# Reading a nanobody interface, one substitution at a time

Our target was an RNA-binding protein from the bacterium *Endozoicomonas montiporae*, possibly just one domain of it. Our binder was a nanobody of 122 residues, numbered sequentially along the chain.

The target sequence: MSLSTDRKKHFRSLGHKLKPVVMVAGKGMTEGVVEEALRALTDHELIKVKFAVGDRDVKKAMIDELVKQTECELVQTIGNIALVYKENKDAKPNLSNVKSF

The starting binder: QVQLQESGGGLVQAGDSLRLSCTTSGSTSSIRAMGWFRQAPGEEREFGASILIDRYTKYADSVKGRFTISRDNAKNTVYLQMNSLKAEDTAVYYCAATNLWVLIELEEFDYWGQGTQVTVSS

Predicted complex (target, then binder):
């Protein structure tokens, strides 16, 4: 289910204070990076991923593959950081960045 | 180790087409990007075309619309279809590969073939 405009605005607000928890370097969307991203999305639902690349076209390809392989939704791009969301109804409130009180 | 072998070069007339092939062997499962670079006599090697993870392609402006890069994963082979060839396309064409996510940067390609000559007469 895709995010509404209002939910995206809310998630961007929540994302301001988040730090990247997944780093993607020149080897790109490796199996290990994908697994790390899936674990982080499962726990936190809303995360930042940092792409350590200079080429804009390569960065776009990495973001496209992140979305495709994890089935997350892109909320926002800020420079080399993507804010992405994947709902996990079973995520614990103290771990989820969107369920935290 | 990865080995690259180009084929398909030759002498053609302006306006003709030619298809280059590059077959990879060795430890090929880690390759993420492949490309074609070319070098005319007395000039520096320059980017021609590339393909990243069999999905994302990039072309130099001088060949865009005339050249098409594609990959056959079953044969570990990358192709460069060159249409509407011009005299200025005359060069040695090198196949290159890397395990990095790269589209253009020559210095980031680690494996290189020996090259195949393409000569386009007017």
């Amino acid at each position: 289910m895709s995010l509404s405009t209002d939910r995206k605005k809310h998630f961007r607000s929540l994302g301001h204070k988040l730090k990247p928890v997944v780093m993607v370097a020149g080897k790109g969307m490796t199996e290990g990076v994908v697994e790390e991203a899936l674990r982080a999305l499962t726990d936190h639902e809303l995360i930042k991923v940092k792409f350590a690349v200079g080429d804009r076209d390569v960065k776009k390809a990495m973001i496209d593959e992140l979305v495709k392989q994890t089935e997350c939704e892109l909320v926002q791009t800020i420079g080399n950081i993507a804010l992405v969301y994947k709902e996990n109804k079973d995520a614990k409130p103290n771990l989820s960045n969107v369920k935290s009180f | 180790q990865v080995q690259l072998q180009e084929s398909g070069g030759g002498l053609v007339q302006a306006g003709d087409s030619l298809r280059l092939s590059c077959t990879t062997s060795g430890s090929t499962s880690s390759i993420r990007a492949m490309g074609w670079f070319r070098q005319a006599p007395g000039e520096e090697r320059e980017f021609g075309a590339s393909i990243l993870i069999d999905r994302y392609t990039k072309y130099a402006d001088s060949v865009k619309g005339r050249f098409t890069i594609s990959r056959d994963n079953a044969k570990n082979t990358v192709y460069l279809q060159m249409n509407s060839l011009k005299a200025e396309d005359t060069a040695v064409y090198y196949c290159a590969a890397t395990n990095l996510w790269v589209l253009i940067e020559l210095e980031e390609f680690d494996y290189w073939g020996q090259g195949t000559q393409v000569t386009v007469s007017s």

Every structure and every binding outcome in this talk was computed from predicted interfaces; nothing was measured.

Let me describe the site first. The target offered two neighboring surfaces. One was helical, with D57, V58, A61, M62, D64, E65, K68 and Q69. The other was a loop, G26 to T30. So the binder faced a small greasy patch, a cluster of acids and an exposed stretch of loop backbone.

In the starting model, the binder's CDR2 covered the helical side. I53 packed against target E65, R55 formed a salt bridge with that same E65, Y56 packed on A61 and E65 and hydrogen-bonded to E65, and K58 paired with D57. CDR3 did the rest: L100 and W101 reached the loop, W101 also lay over A61, M62 and E65, and L103 sat on D57 and V58.

Each step below was compared with the parent sequence, meaning the best design so far.

## Step 1: positions 57 and 103

The substitutions were T57→I in CDR2 and L103→F in CDR3. T57 had no steady contact with the target, while L103 packed on target D57 and V58.

The double variant was predicted to lose affinity, by a large margin. The model could not settle on a reliable placement for either new side chain. One possible reason is the extra bulk of phenylalanine over V58, but with two changes we couldn't assign blame. The parent sequence stayed as it was.

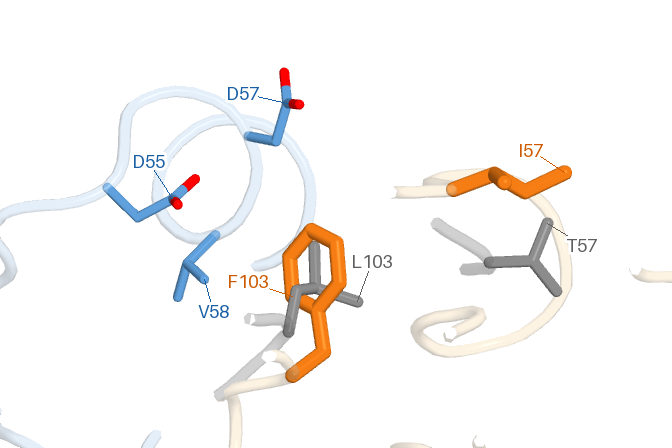
T57→I and L103→F near target residues D55, D57 and V58, with old side chains in gray, new ones in orange and the target's residues in blue. Each close-up shows one of several predicted models, with close polar atoms joined by dashes; some don't hold up in repeat predictions, and the text doesn't count them.

## Step 2: positions 53 and 56

Next came I53→D and Y56→F, both in CDR2. I53 packed on target E65; Y56 packed on A61 and E65 and hydrogen-bonded to E65.

With this pair, the binder was predicted to hold the target much less firmly, and its docked position was no longer dependable. A plausible reason is charge: D53 would bring a negative group toward the negative E65. Phenylalanine also lacks tyrosine's hydroxyl, so the loss may be shared. The parent sequence was kept.

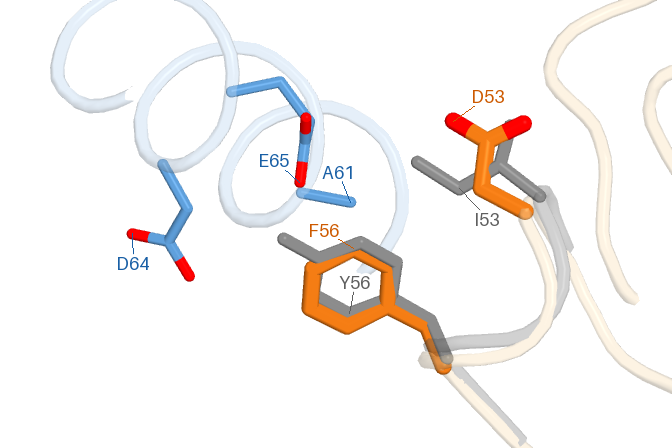
I53→D and Y56→F, laid onto the earlier design's pose, near target residues A61, D64 and E65.

## Step 3: positions 55 and 56

Here the substitutions were R55→Y and Y56→L. R55 made a salt bridge with target E65, though it also sat near the like-charged K68. Y56 packed on A61 and E65 and hydrogen-bonded to E65.

This binder was predicted to underperform the parent sequence, a plain loss rather than a drastic one. No trustworthy contacts could be read for the new residues. The pair removed both a positive charge and a hydrogen-bonding group facing E65, which probably hurt, though we can't say which mattered more. Neither change was carried forward.

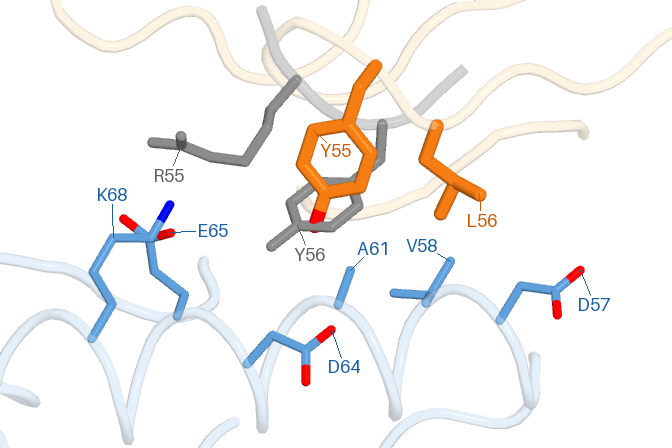
R55→Y and Y56→L near target residues D57, V58, A61, D64, E65 and K68.

## Step 4: positions 52 and 103

We then had L52→F and L103→W. L52 only grazed target A61, whereas L103 packed on D57 and V58.

For this variant, the predicted affinity declined sharply, and the model gave no clear view of how the new side chains would sit. Both substitutions put a large aromatic ring where a leucine had been, so crowding is a reasonable suspicion. The parent sequence remained the starting one.

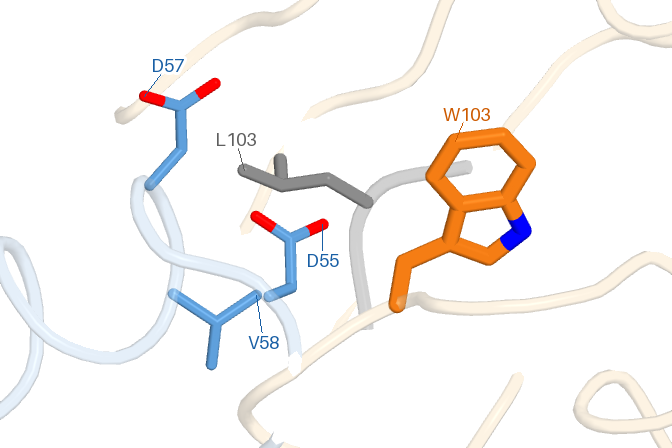
L103→W, laid onto the earlier design's pose, near target residues D55, D57 and V58.

## Step 5: position 53

Now a single substitution, I53→L. I53 packed on target E65.

In simulations of the complex, this variant was predicted to bind about as favorably as the parent sequence. L53 still packed on E65, as you might expect from a hydrophobic side chain of the same size. Elsewhere, L100 lost its packing on target G26 and K27, yet the prediction barely moved. With no gain to bank, I53 stayed.

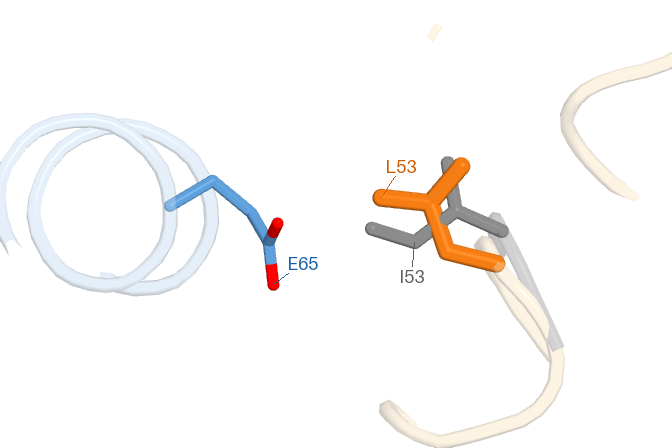
I53→L near target residue E65.

## Step 6: positions 55 and 103

The substitutions were R55→W and L103→I. R55 held its salt bridge with target E65, close to K68, and L103 packed on D57 and V58.

The variant was predicted to lose a great deal of affinity, with no firm binding pose to inspect. Tryptophan is neutral, so it can't replace arginine's charge pairing with E65. That may be the main cost, but L103→I came along too and can't be cleared. The parent sequence stood.

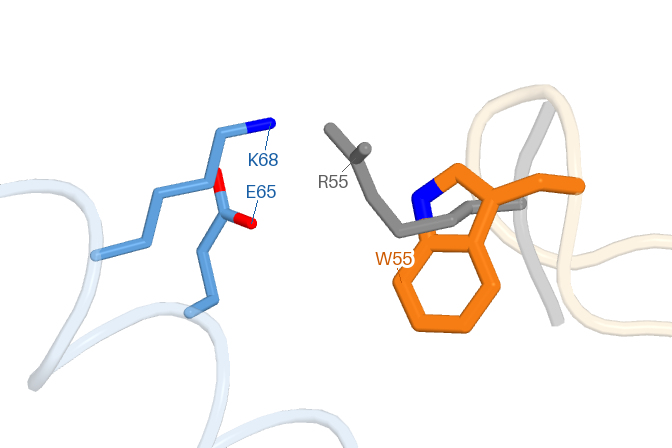
R55→W near target residues E65 and K68.

## Step 7: positions 57 and 99

T57→I returned, this time with N99→G in CDR3. Neither T57 nor N99 had a steady contact with the target.

With these two substitutions, the binder was predicted to hold the target more firmly, a plain improvement. Yet neither I57 nor G99 gained a steady contact, so the contacts don't explain the result, and we can't divide the credit. Both changes were carried forward: from here, the parent sequence had I57 and G99.

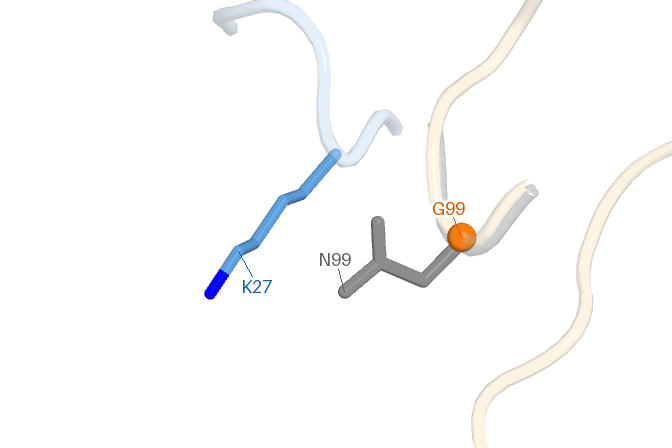
N99→G near target residue K27.

## Step 8: position 103

L103→F was now tried alone, in the new parent sequence. L103 still packed on target D57 and V58.

The binder carrying it was predicted to underperform the parent sequence badly, and its pose was uncertain. Since this was the only change, the loss belongs to phenylalanine in this background. The larger ring may not have been accommodated there. L103 was kept.

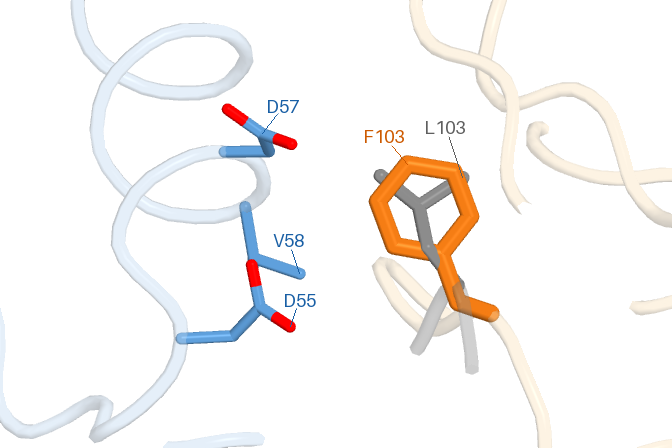
L103→F near target residues D55, D57 and V58.

## Step 9: positions 99 and 103

The pair was G99→A and L103→Y. G99 had no steady target contact; L103 packed on target D57 and V58.

For this variant, the predicted affinity fell steeply, again without a pose we could rely on. Tyrosine is both larger and more polar than leucine, which may suit the surface at V58 poorly. The alanine may have contributed as well. Both positions stayed as they were.

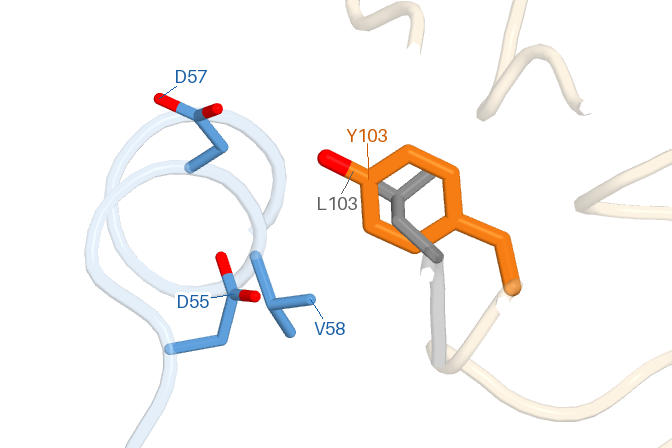
L103→Y near target residues D55, D57 and V58.

## Step 10: positions 103 and 110

L103→F came back with a partner, D110→A, also in CDR3. L103 packed on target D57 and V58; D110 had no steady contact with the target.

In simulations, this pair was predicted to bind more favorably than the parent sequence. F103 packed on D57 and V58, just as leucine had, and A110 touched nothing steadily. Compare step 8: same parent, same phenylalanine, but D110 still present. The alanine therefore made the difference alongside F103, perhaps by removing a negative charge from a binder that faces an acidic site. Both changes joined the parent sequence.

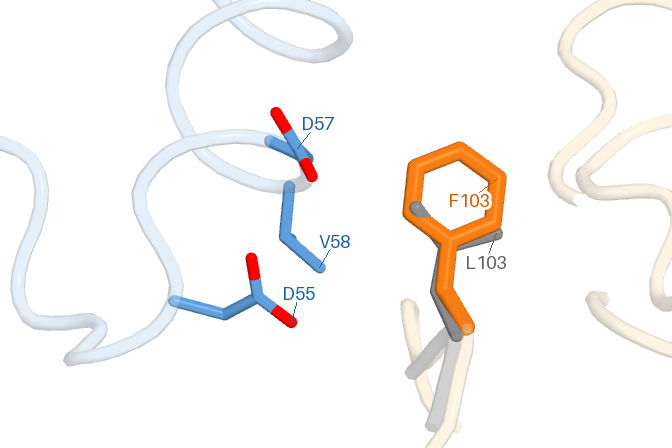
L103→F near target residues D55, D57 and V58.

## Step 11: positions 53 and 100

The substitutions were I53→V and L100→F. I53 packed on target E65, and L100 packed on G26 and K27.

This variant was predicted to lose affinity, plainly but not drastically. F100 still packed on G26 and K27, while V53 no longer had a steady contact. Valine is shorter than isoleucine, so the lost reach to E65 is the likelier cause, though the pair wasn't separated. The parent sequence was unchanged.

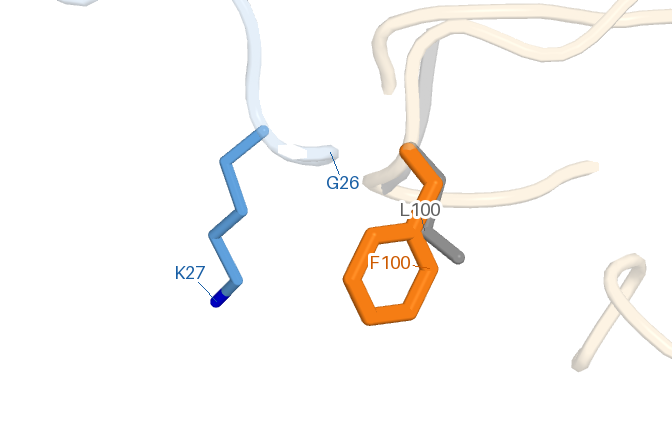
L100→F near target residues G26 and K27.

## Step 12: positions 56 and 99

Here we had Y56→S and G99→N, the latter restoring the starting residue. In the current parent sequence, Y56 packed on target A61 and D64 and hydrogen-bonded to E65; G99 made only slight contact with K27.

With both substitutions, the binder was predicted to hold the target far less firmly, and the modelled placement was unreliable. Serine keeps a hydroxyl but loses the aromatic ring, so lost packing is a fair guess. G99→N may have added to it. Y56 and G99 were retained.

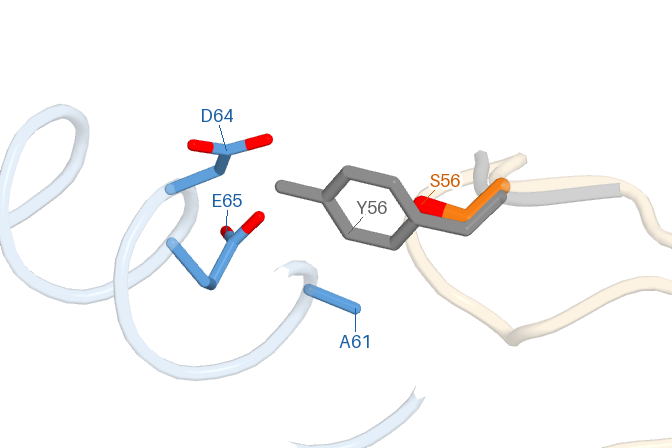
Y56→S, laid onto the earlier design's pose, near target residues A61, D64 and E65.

## Step 13: positions 53 and 55

Next were I53→P and R55→E. I53 packed on target E65. R55 made its salt bridge with E65 and also packed along K68, despite the like charge.

This binder was predicted to fall far short of the parent sequence, and the model was unsure where it sat. R55→E reverses the charge opposite E65, turning attraction into likely repulsion. Proline, with its restricted backbone, may have done harm too. Neither was carried forward.

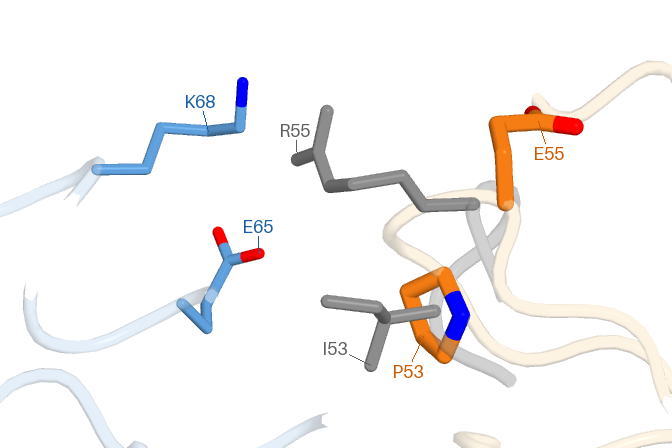
I53→P and R55→E, laid onto the earlier design's pose, near target residues E65 and K68.

## Step 14: positions 58 and 101

The substitutions were K58→H and W101→Y. K58 formed a salt bridge with target D57. W101 was the busiest residue in the interface: its backbone hydrogen-bonded with the backbone of G26, its side chain hydrogen-bonded to the backbone of K27, and it packed on K27, G28, M29, A61, M62 and E65.

For this pair, the predicted affinity dropped heavily, with no dependable pose. Tyrosine is smaller than tryptophan and probably couldn't cover the same ground; histidine is also a less dependable positive charge than lysine. The two effects remain tangled. The parent sequence held.

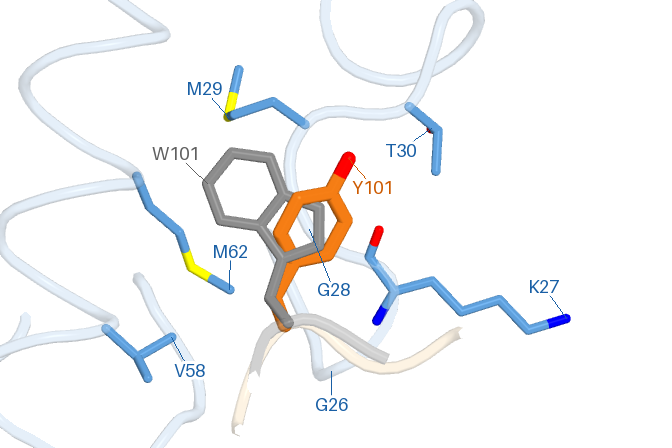
W101→Y, laid onto the earlier design's pose, near target residues G26, K27, G28, M29, T30, V58 and M62.

## Step 15: position 53

I53→L was tried again, alone, in the updated parent sequence. I53 still packed on target E65.

In simulations, the variant was now predicted to bind much less favorably than the parent sequence, without a well-defined pose. In step 5 the same substitution had been neutral. The contacts don't tell us why; the surrounding changes evidently altered how leucine was tolerated. Isoleucine stayed.

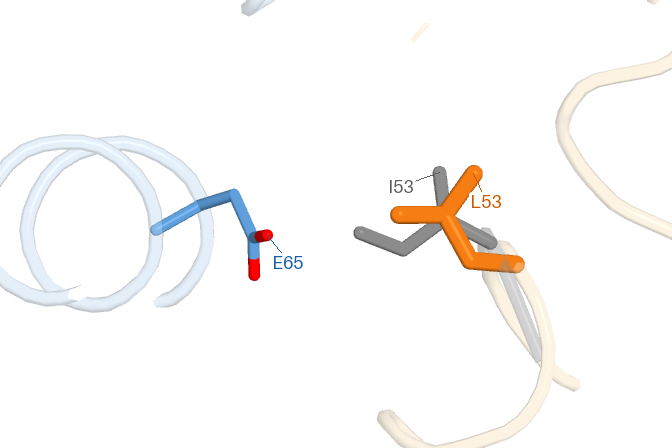
I53→L, laid onto the earlier design's pose, near target residue E65.

## Step 16: position 52

One substitution again: L52→I. L52 made only a glancing contact with target A61.

The variant was predicted to gain affinity, a plain improvement. I52 made an equally light contact, now with V58. Exchanging one small brush for another hardly accounts for the gain, so the reason stays open. I52 entered the parent sequence.

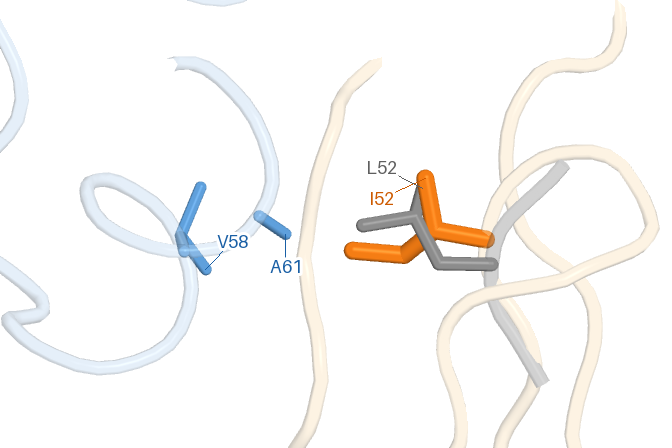
L52→I near target residues V58 and A61.

## Step 17: positions 101 and 103

The pair was W101→F and F103→L. W101 had the same broad set of loop and helix contacts as before, and F103 packed on target D57 and V58.

With these substitutions, the binder was predicted to hold the target far less firmly, and its pose shifted. F101 kept packing on K27, A61, M62 and E65 but lost G28 and M29, and its backbone now hydrogen-bonded with K27 instead of G26. L103 kept only V58. Binder R32 gained a salt bridge with E65 and I52 packed on V58 and A61, but R55 lost its own salt bridge with E65 and its packing on K68, and Y56 lost a hydrogen bond to E65's backbone. Phenylalanine's smaller, nonpolar ring probably anchored the loop less well, though F103→L may share the blame. Both were set aside.

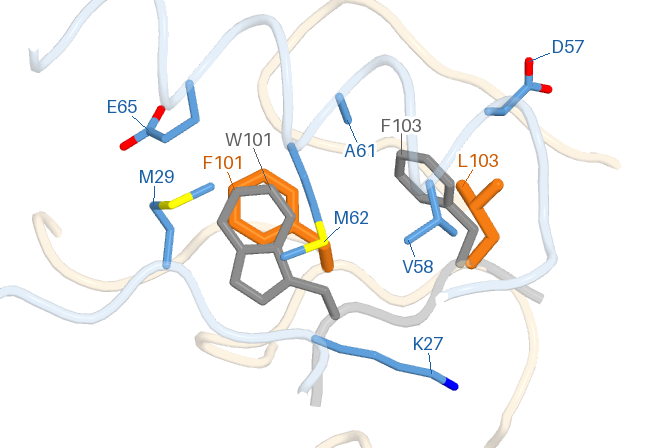
W101→F and F103→L near target residues K27, M29, D57, V58, A61, M62 and E65.

## Step 18: positions 53 and 58

Here the substitutions were I53→P and K58→G. I53 packed on target E65, and K58 paired with D57.

This binder was predicted to do far worse than the parent sequence, with its placement unresolved. Glycine has no side chain to offer D57, so a lost charge pair is one likely cost. Proline at 53 is an equally live suspect. The parent sequence was kept.

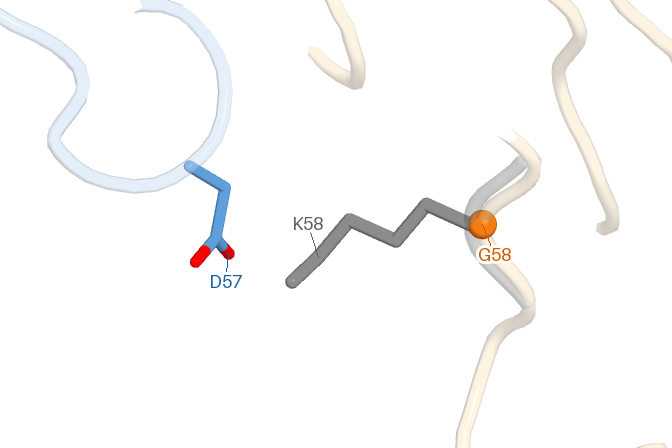
K58→G, laid onto the earlier design's pose, near target residue D57.

## Step 19: positions 56 and 99

The last pair was Y56→M and G99→I. Y56 packed on target A61, D64 and E65 and hydrogen-bonded to E65, including its backbone. G99 only brushed K27.

For this variant, the predicted affinity declined severely, and no reliable pose emerged. Methionine can fill space but can't supply tyrosine's hydroxyl, which may explain part of the loss. The bulkier residue at 99 may explain some too. Neither was adopted.

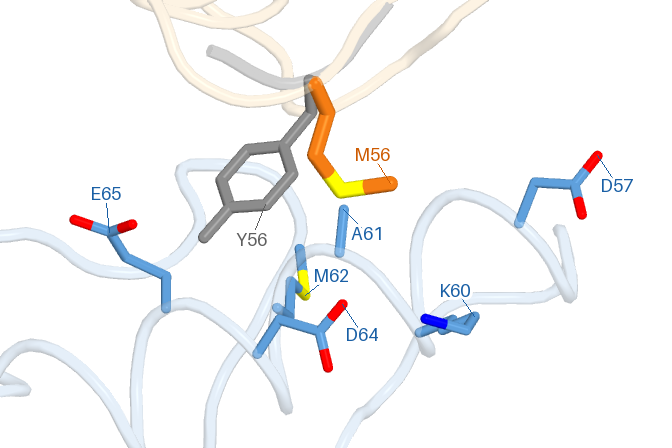
Y56→M, laid onto the earlier design's pose, near target residues D57, K60, A61, M62, D64 and E65.

## The design we ended with

The best design overall was the parent sequence from step 16, carrying L52→I, T57→I, N99→G, L103→F and D110→A. Its predicted binding was far better than the starting binder's.

The final binder: QVQLQESGGGLVQAGDSLRLSCTTSGSTSSIRAMGWFRQAPGEEREFGASIIIDRYIKYADSVKGRFTISRDNAKNTVYLQMNSLKAEDTAVYYCAATGLWVFIELEEFAYWGQGTQVTVSS

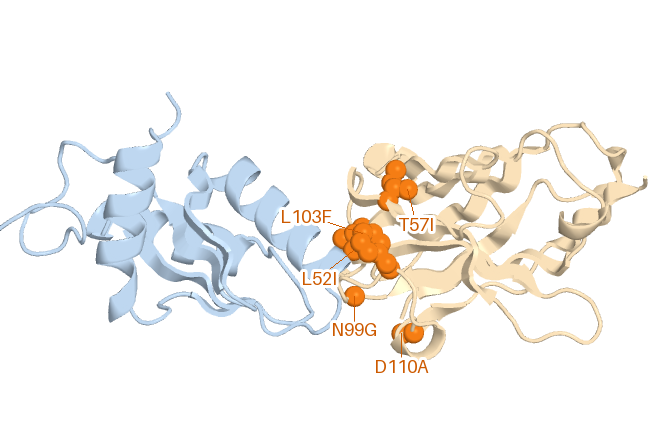
The whole final complex, with the target in pale blue, the binder in pale orange, and the side chains that differ from the start as orange spheres.

## What this target wants from a binder

The predictions favor a binder that pairs positive charge with the target's acids and lays aromatic and greasy side chains between them.

At 55, they favor arginine facing target E65. Neutral and negative replacements all came out worse, though always alongside another change. At 58, lysine suits D57, with the same caveat. At 56, tyrosine combines a ring for A61 with a hydroxyl for E65; phenylalanine, leucine, serine and methionine each offered only part of that, and every pair containing one was predicted to lose.

At 101, tryptophan spans the loop and the helix, and both smaller aromatics appeared in losing pairs. At 100, a hydrophobic residue fits against G26 and K27; phenylalanine kept those contacts, but its own effect was never isolated.

At 53, isoleucine is the safest choice. Leucine was neutral in one background and costly in another, while aspartate, valine and proline appeared only in losing pairs. At 103, the surface over D57 and V58 accepts leucine or phenylalanine, but phenylalanine paid off only with alanine at 110. Whether that alanine helps by itself was not tested.

Finally, residues with little or no contact still mattered. Isoleucine at 52 helped on its own, and isoleucine at 57 with glycine at 99 helped as a pair, for reasons the contacts don't reveal. What the predictions warn against is negative charge facing E65, lost positive charge at 55 or 58, and trust that a substitution will behave the same once its surroundings have changed.